Researcher: The target is a thioredoxin family protein from Eubacterium: MIKIIDCYTPWCVACKNTDVIMESIKDIYEKKVEIQKIDMDKHPEIAEKLGVRSVPAVFFIKNGEVQEAVYGVKLLEQYYEILEKLLVEENV

The starting design is an antibody Fv: VH: EVQLQQSGAELVRPGALVKLSCKASGFTFSRRFLHWVKQRPEQGLEWIGRILSYLGNIIYDPKFQGKASITADTSSNTAYLQLSSLTSEDTAVYYCARSGSGVGLGRFAYWGQGTSVTVSS VL: DIQMTQSPASLSVSVGETVTITCRASENIYKFLAWYQQKQGKSPQLLVYAASFLADGVPSRFSGSGSGTQYSLKINSLQSEDFGNYYCQHGFLSRPATFGGGTKLEIK

The two are predicted to dock like this:
Amino acid sequence: MIKIIDCYTPWCVACKNTDVIMESIKDIYEKKVEIQKIDMDKHPEIAEKLGVRSVPAVFFIKNGEVQEAVYGVKLLEQYYEILEKLLVEENV
Amino acid sequence: EVQLQQSGAELVRPGALVKLSCKASGFTFSRRFLHWVKQRPEQGLEWIGRILSYLGNIIYDPKFQGKASITADTSSNTAYLQLSSLTSEDTAVYYCARSGSGVGLGRFAYWGQGTSVTVSS
Amino acid sequence: DIQMTQSPASLSVSVGETVTITCRASENIYKFLAWYQQKQGKSPQLLVYAASFLADGVPSRFSGSGSGTQYSLKINSLQSEDFGNYYCQHGFLSRPATFGGGTKLEIK
């Protein structure tokens, strides 16, 4: 199972696009992916721990360890590439 | 139960245009990839492209750029494949298919019954 | 794009025999490979996904294997209902999908 941390703020316009992509990823991957959205304005301590300097920022976690971090606006296909690689090690 | 119901057979002339449909049920249509696949008589399967209508994400195989146009109507849970400037090479059965979920997501777990298109003068 | 080379193009075999069909990818596909069976006049049906997982309802006489660029579908103790066409398919969502050229499995 891959855990995704979706870092956003309410004022981030680009984060709305990332949010929609994350909903699609959850729908398609179902139980293989867990997504946790974190508001960086409400949780600056988490932003410090993850080293988040800008949003959107998306962290891919496997076995408690950050495997990938993605910043800014990305295409759906780029997220699928990361997930396909991470799930190969776990399932295939 | 996931079902993909395709439109009926088409007999068309060269140079014409045809629009095929695939009506989906048993899943949230806009939130799953829907694919189109071509099969000419006594030949193999060729992937045409896919759509994820929730995000407006459409991708084609380069071979079908300019030949095929994939659209969807989320209000009717229907995907469309439009083929233009028809030639005898377009005579084929056309399938719609839905991706699976979970492991191996690029697989085609569900298939429509196919639509036969015959291009003849 | 990833090219899929499937062999053999056809086989003529008897019921009860064991058959192996192979598929070679032009680059590493990390076991994201599916196998389909298509009987005459019917839609393709998924047999195997992720190289080695059987789809629901597929008999255990079917098995898939492979890694990297080389993959196989094996049919043990072939039954009369197994004759038809078989296709491999590269299964990434991040890239255009591609099918192998197919294998026609005929009764001898």
């Amino acid at each position: 199972m891959i855990k995704i941390i979706d870092c956003y703020t309410p004022w981030c316009v680009a984060c709305k696009n990332t949010d929609v992509i994350m909903e699609s990823i959850k729908d398609i991957y179902e139980k293989k992916v867990e997504i946790q959205k974190i508001d960086m304005d409400k949780h600056p301590e988490i932003a410090e721990k993850l080293g988040v300097r800008s949003v959107p920022a998306v962290f891919f976690i496997k076995n408690g360890e950050v495997q990938e971090a993605v910043y800014g606006v990305k295409l759906l296909e780029q997220y699928y590439e990361i997930l396909e690689k991470l799930l190969v090690e776990e399932n295939v | 139960e996931v079902q993909l119901q395709q439109s009926g057979a088409e007999l068309v002339r060269p140079g014409a245009l045809v629009k095929l449909s695939c009506k989906a049920s048993g899943f949230t249509f806009s939130r799953r990839f829907l694919h189109w696949v071509k099969q000419r008589p006594e030949q193999g399967l060729e992937w045409i492209g896919r759509i994820l209508s929730y995000l407006g994400n459409i991708i084609y195989d380069p071979k079908f750029q300019g030949k095929a146009s994939i659209t969807a109507d989320t209000s009717s849970n229907t995907a469309y494949l439009q083929l233009s400037s028809l030639t005898s090479e377009d005579t084929a059965v056309y399938y719609c298919a839905r991706s699976g979920s979970g492991v191996g997501l690029g697989r085609f777990a569900y298939w429509g019954q196919g639509t036969s298109v015959t291009v003849s003068s | 794009d990833i090219q899929m080379t499937q062999s053999p193009a056809s086989l003529s075999v008897s019921v009860g025999e064991t058959v192996t069909i192979t598929c070679r990818a032009s680059e590493n596909i990390y076991k994201f490979l599916a196998w389909y069976q298509q009987k005459q006049g019917k839609s393709p049906q998924l047999l195997v996904y992720a190289a080695s997982f059987l789809a629901d309802g597929v008999p255990s006489r079917f098995s898939g294997s492979g890694s990297g660029t080389q993959y196989s579908l094996k049919i043990n103790s072939l039954q009369s209902e197994d004759f038809g066409n078989y296709y491999c398919q590269h299964g990434f969502l991040s890239r255009p999908a591609t099918f192998g050229g197919g294998t026609k499995l005929e009764i001898k």

How does it sit?

Modeller: Structures and outcomes here are all computed predictions, not measurements. Numbering runs sequentially along each chain.

The Fv covers a largely helical face. Heavy F33, Y54, L55 and L105 pack against target residues including V20, I21, I28, L76 and Y80. Heavy R31, R32 and R50 form salt bridges with target E23, D27, E30 and E77. The light chain lies along target Y80, E81, E84 and V88.

Researcher: What does heavy R32->F do in CDR-H1?

Modeller: It is predicted to diminish binding sharply. Arginine pairs with target E30 and hydrogen-bonds to the backbone of target D27. Phenylalanine can do neither, which may explain the loss, though the candidate has no reliable pose to inspect.

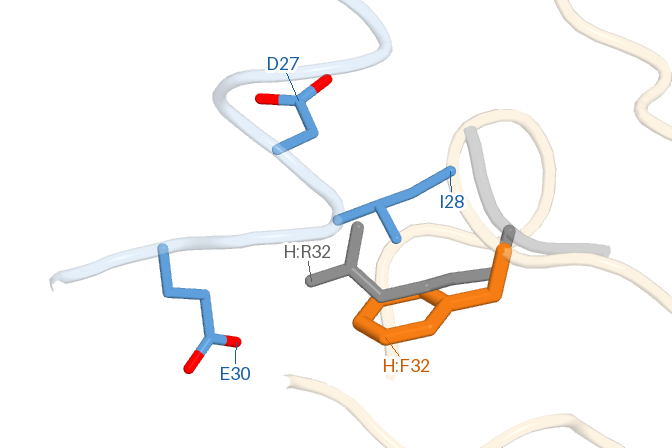
Heavy R32->F overlaid on the earlier pose near target D27, I28 and E30, with the old side chain gray, the new orange and target residues blue. In every panel, a dashed line is a polar contact in that particular model; a bond that most other predictions lack is treated as absent in the text.

Researcher: And light S94->R, in CDR-L3?

Modeller: Expected affinity is about unchanged. Serine packs against target Y80 and E81 and hydrogen-bonds to target E84. Arginine instead rests on target E77 and forms a salt bridge with target E81, apparently an even trade amid other shifting contacts. Serine stays.

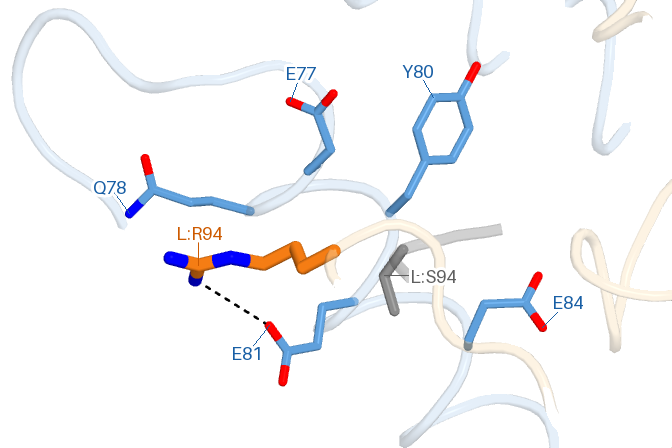
Light S94->R with target E77, Y80, E81 and E84.

Researcher: What about heavy F33->W together with light S94->Q?

Modeller: That candidate is far less likely to bind, by the model, and its placement is uncertain. Tryptophan could crowd the space heavy F33 fills against target I28 and Y80, or glutamine could disrupt the serine's hydrogen bonds. Neither can be blamed alone.

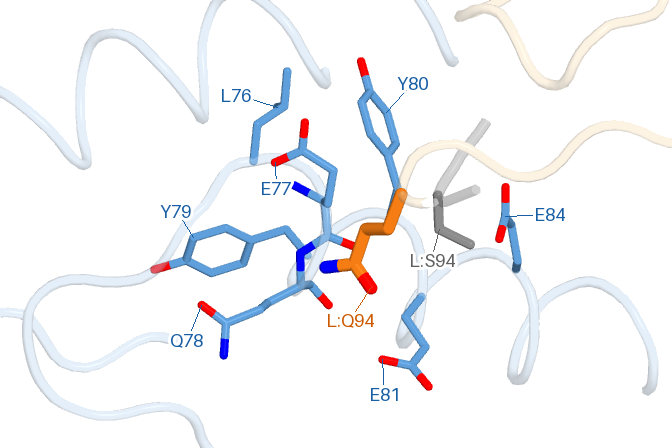
Light S94->Q overlaid on the earlier pose near target E77, Y80, E81 and E84.

Researcher: How does light Y30->I fare in CDR-L1?

Modeller: Predicted binding holds level. Tyrosine touches target V88, whereas isoleucine touches target K85. One packing contact seems to serve as well as the other, and tyrosine remains.

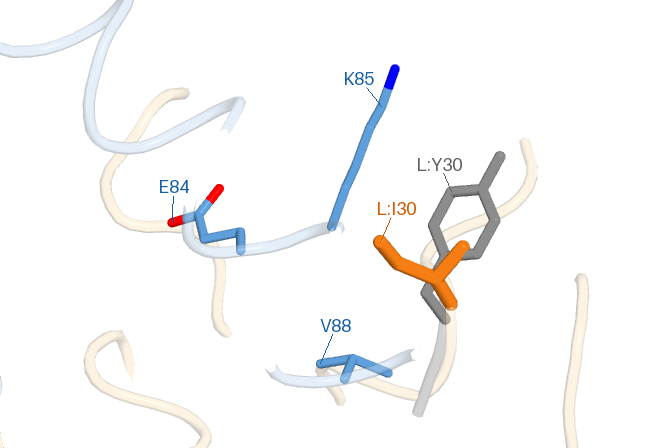
Light Y30->I beside target E84, K85 and V88.

Researcher: What happens with light S94->D?

Modeller: The substitution is expected to reduce affinity. No dependable pose emerges, but replacing serine with a negative charge near target E77, E81 and E84 plausibly causes repulsion.

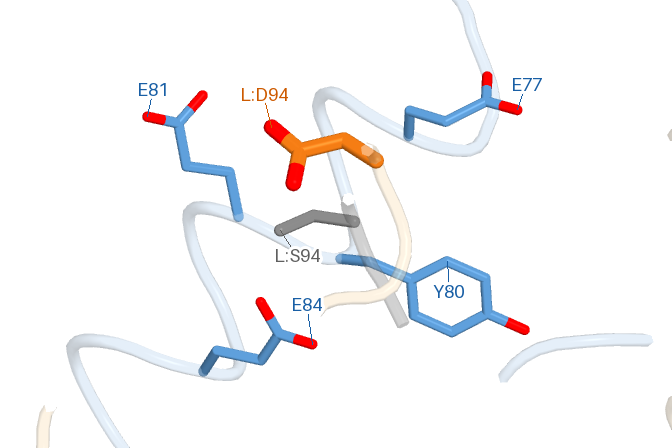
Light S94->D overlaid on the earlier pose near target E77, Y80, E81 and E84.

Researcher: And light S94->V?

Modeller: Valine is predicted to diminish binding, again without a trustworthy pose. It lacks the hydroxyl that serine offers target E84. I infer that these glutamates prefer a hydrogen-bond donor or positive charge, which would fit arginine being tolerated.

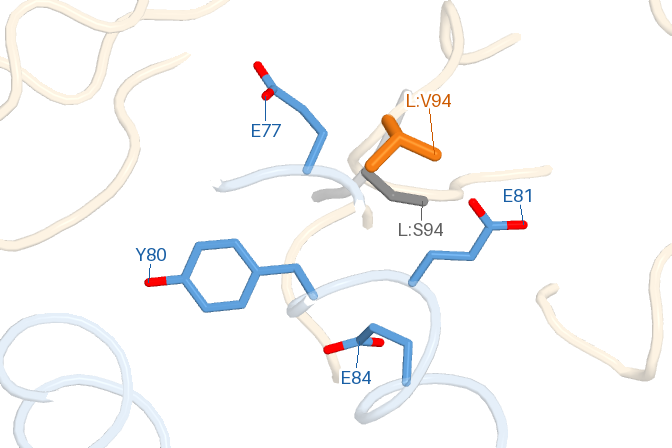
Light S94->V with target E77, Y80, E81 and E84.

Researcher: What comes of light Y30->F?

Modeller: By the model, it is about as likely to bind. Both rings pack against target V88, so the hydroxyl appears dispensable. The starting sequence remains the working design.

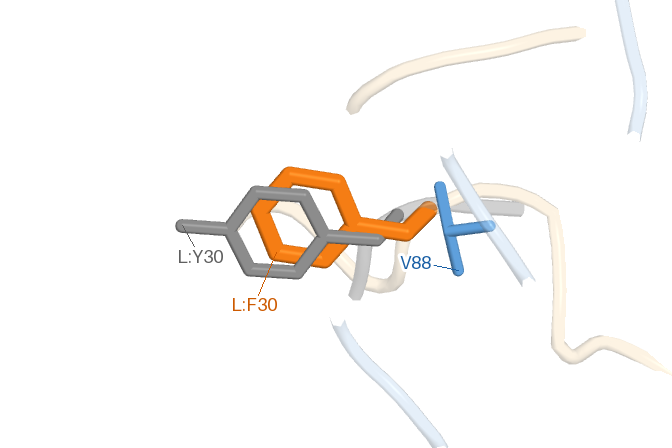
Light Y30->F beside target V88.

Researcher: How about heavy Y54->F with heavy I58->L, in CDR-H2?

Modeller: Together they are predicted to boost binding. Tyrosine packs against target V20 and hydrogen-bonds to target E23. Phenylalanine gives up that bond but lies against target V20, E23 and S24, perhaps fitting the helix more closely. Neither residue at heavy 58 makes a lasting target contact, though an indirect effect is possible, so the credit belongs to the pair. Both enter the working design.

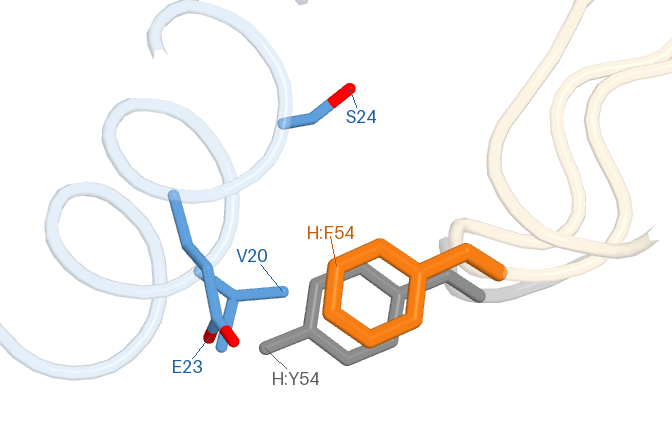
Heavy Y54->F with target V20, E23 and S24.

Researcher: What does heavy F33->Y do?

Modeller: It leaves expected affinity much the same. Tyrosine keeps the packing against target I28 and Y80 and adds a hydrogen bond to the latter, while heavy F54 loses touch with target S24. The new bond may only repay the cost of taking a hydroxyl out of water. Phenylalanine stays.

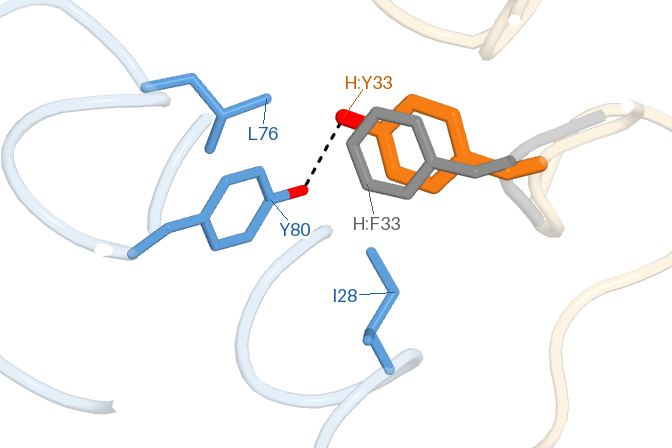
Heavy F33->Y with target I28, L76 and Y80.

Researcher: And light F32->L, in CDR-L1?

Modeller: This is expected to enhance affinity. In the working design, phenylalanine touches target E84, K85 and V88, while leucine keeps only the first. Heavy R32 also gains contact with target I28 as heavy F33 loses it. A smaller side chain may let the Fv settle better, but the contacts do not really explain the gain. Leucine is carried forward.

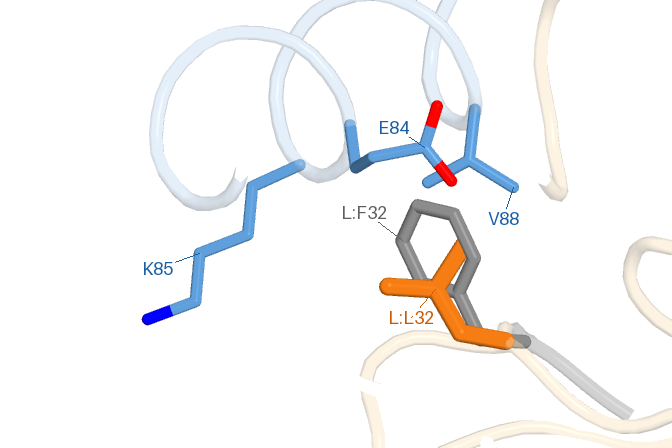
Light F32->L with target E84, K85 and V88.

Researcher: What about heavy R31->Y with heavy L55->V?

Modeller: The model makes that candidate much less likely to bind. Tyrosine packs along target E23, S24 and D27, with a backbone hydrogen bond to the serine, but forfeits arginine's salt bridges to both acids. Valine still reaches target V20 but loses leucine's contacts with target I21 and L76. Lost charge pairing, thinner hydrophobic packing or both could be responsible.

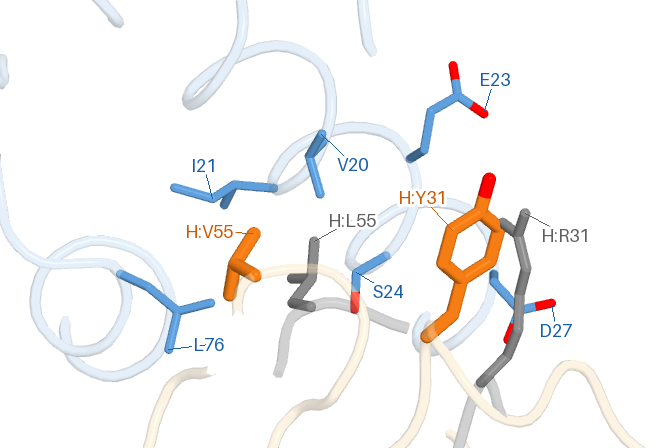
Heavy R31->Y and heavy L55->V with target V20, I21, E23, S24, D27 and L76.

Researcher: How does heavy V103->P fare in CDR-H3?

Modeller: Proline is predicted to boost binding. It keeps valine's packing against target L87 and V88 and adds target K32, while heavy R32 regains its salt bridge with target E30. Its ring may also hold this glycine-rich loop in a suitable shape. It joins the working design.

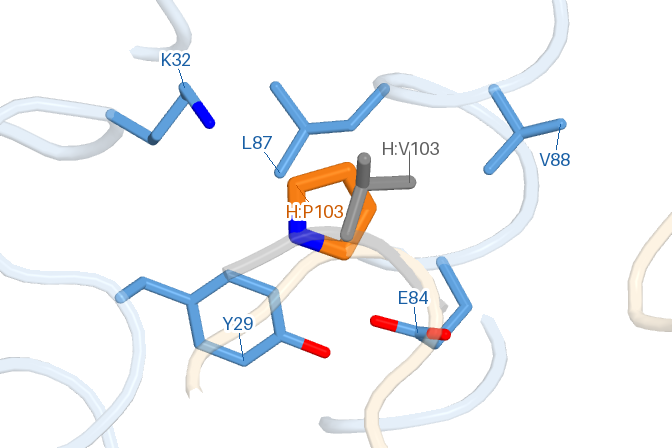
Heavy V103->P with target K32, L87 and V88.

Researcher: And heavy S101->K, in the same loop?

Modeller: Lysine is expected to reduce affinity. Serine only grazes target I28 and E30. Lysine forms a salt bridge with that glutamate, but heavy R32 loses its hydrogen bond to the target D27 backbone. The two positive side chains may compete for one acidic patch.

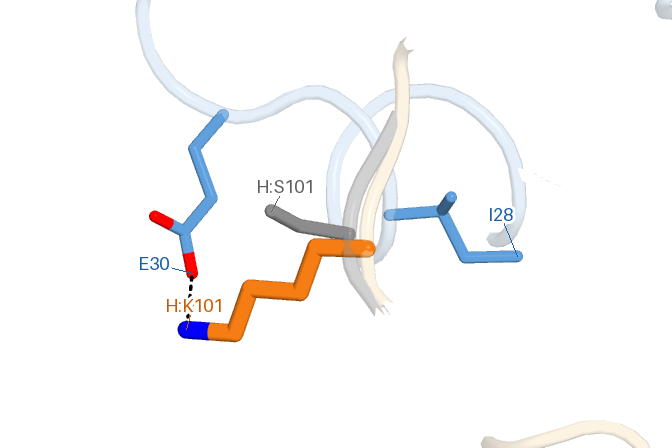
Heavy S101->K near target I28 and E30.

Researcher: What if heavy S101->K comes with light Y30->N?

Modeller: That candidate is less likely to bind than the working design, by the model. Lysine again pairs with target E30. Asparagine loses tyrosine's current contact with target K85 and only brushes target V88, which heavy P103 no longer touches. Since lysine is unfavorable alone, this says little about asparagine.

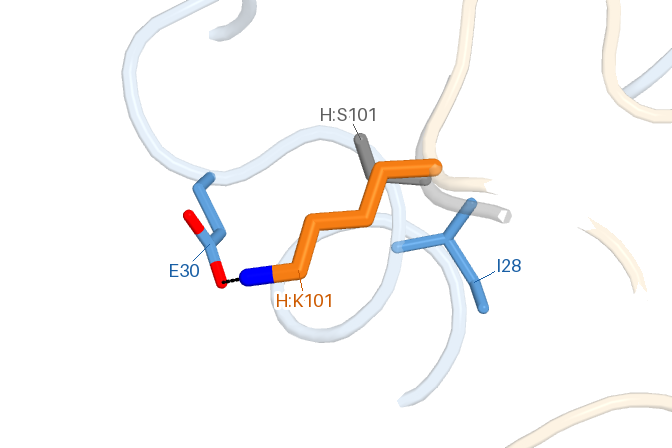
Heavy S101->K, from the paired candidate, near target I28 and E30.

Researcher: What does heavy A109->D do in CDR-H3?

Modeller: Predicted binding is essentially unchanged, and alanine stays. Neither residue has a persistent target contact. Heavy R32 loses its bonds to target D27 and E30 at no evident cost, so those bonds may not fully explain the earlier outcomes.

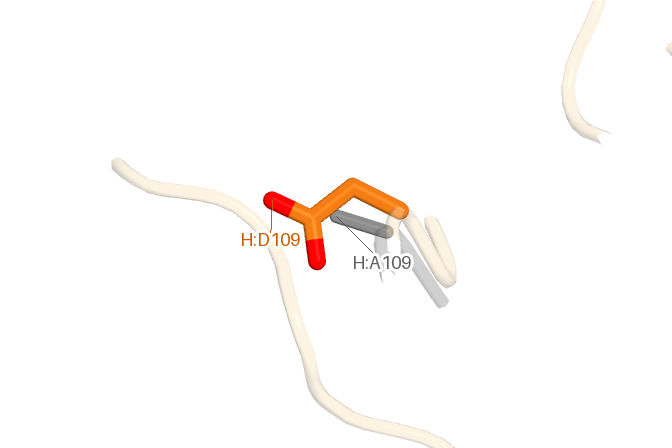
Heavy A109->D, with no target residue close enough to draw.

Researcher: Which design comes out best?

Modeller: The one carrying heavy Y54->F, I58->L and V103->P with light F32->L: VH: EVQLQQSGAELVRPGALVKLSCKASGFTFSRRFLHWVKQRPEQGLEWIGRILSFLGNLIYDPKFQGKASITADTSSNTAYLQLSSLTSEDTAVYYCARSGSGPGLGRFAYWGQGTSVTVSS VL: DIQMTQSPASLSVSVGETVTITCRASENIYKLLAWYQQKQGKSPQLLVYAASFLADGVPSRFSGSGSGTQYSLKINSLQSEDFGNYYCQHGFLSRPATFGGGTKLEIK

It is far more likely to bind than the starting design, by the model, although its predicted interface is only moderately confident.

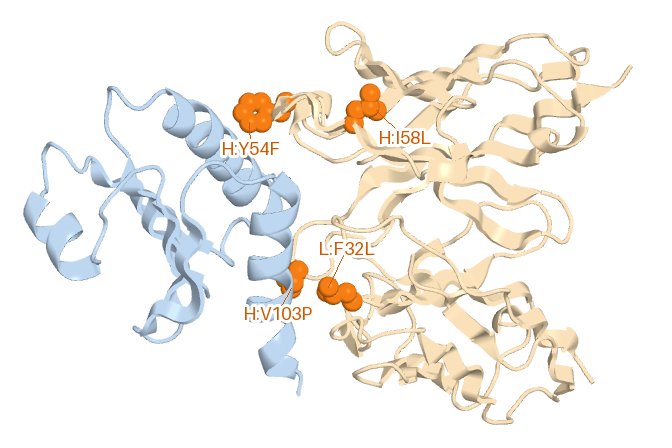
The final complex, with the target pale blue, the binder pale orange and the substituted side chains as orange spheres.

Researcher: What does this target want from a binder?

Modeller: The predictions favor hydrophobic packing bordered by charge pairing. Heavy F33, F54, L55 and L105 cover target V20, I21, I28, L76 and Y80. Compact nonpolar residues suit the area around target L87 and V88, with proline at heavy 103 and leucine at light 32. Arginines at heavy 31 and 32 complement target E23, D27 and E30. Heavy R50 pairs with target E77, though no candidate tests it. Light 94 accepts serine or arginine, and light 30 tolerates several hydrophobic side chains.

The predictions disfavor phenylalanine at heavy 32, lysine at heavy 101, and aspartate or valine at light 94. Heavy W33 with light Q94, and heavy Y31 with heavy V55, are unfavorable as pairs. An extra salt bridge or hydrogen bond is not enough by itself to improve predicted binding.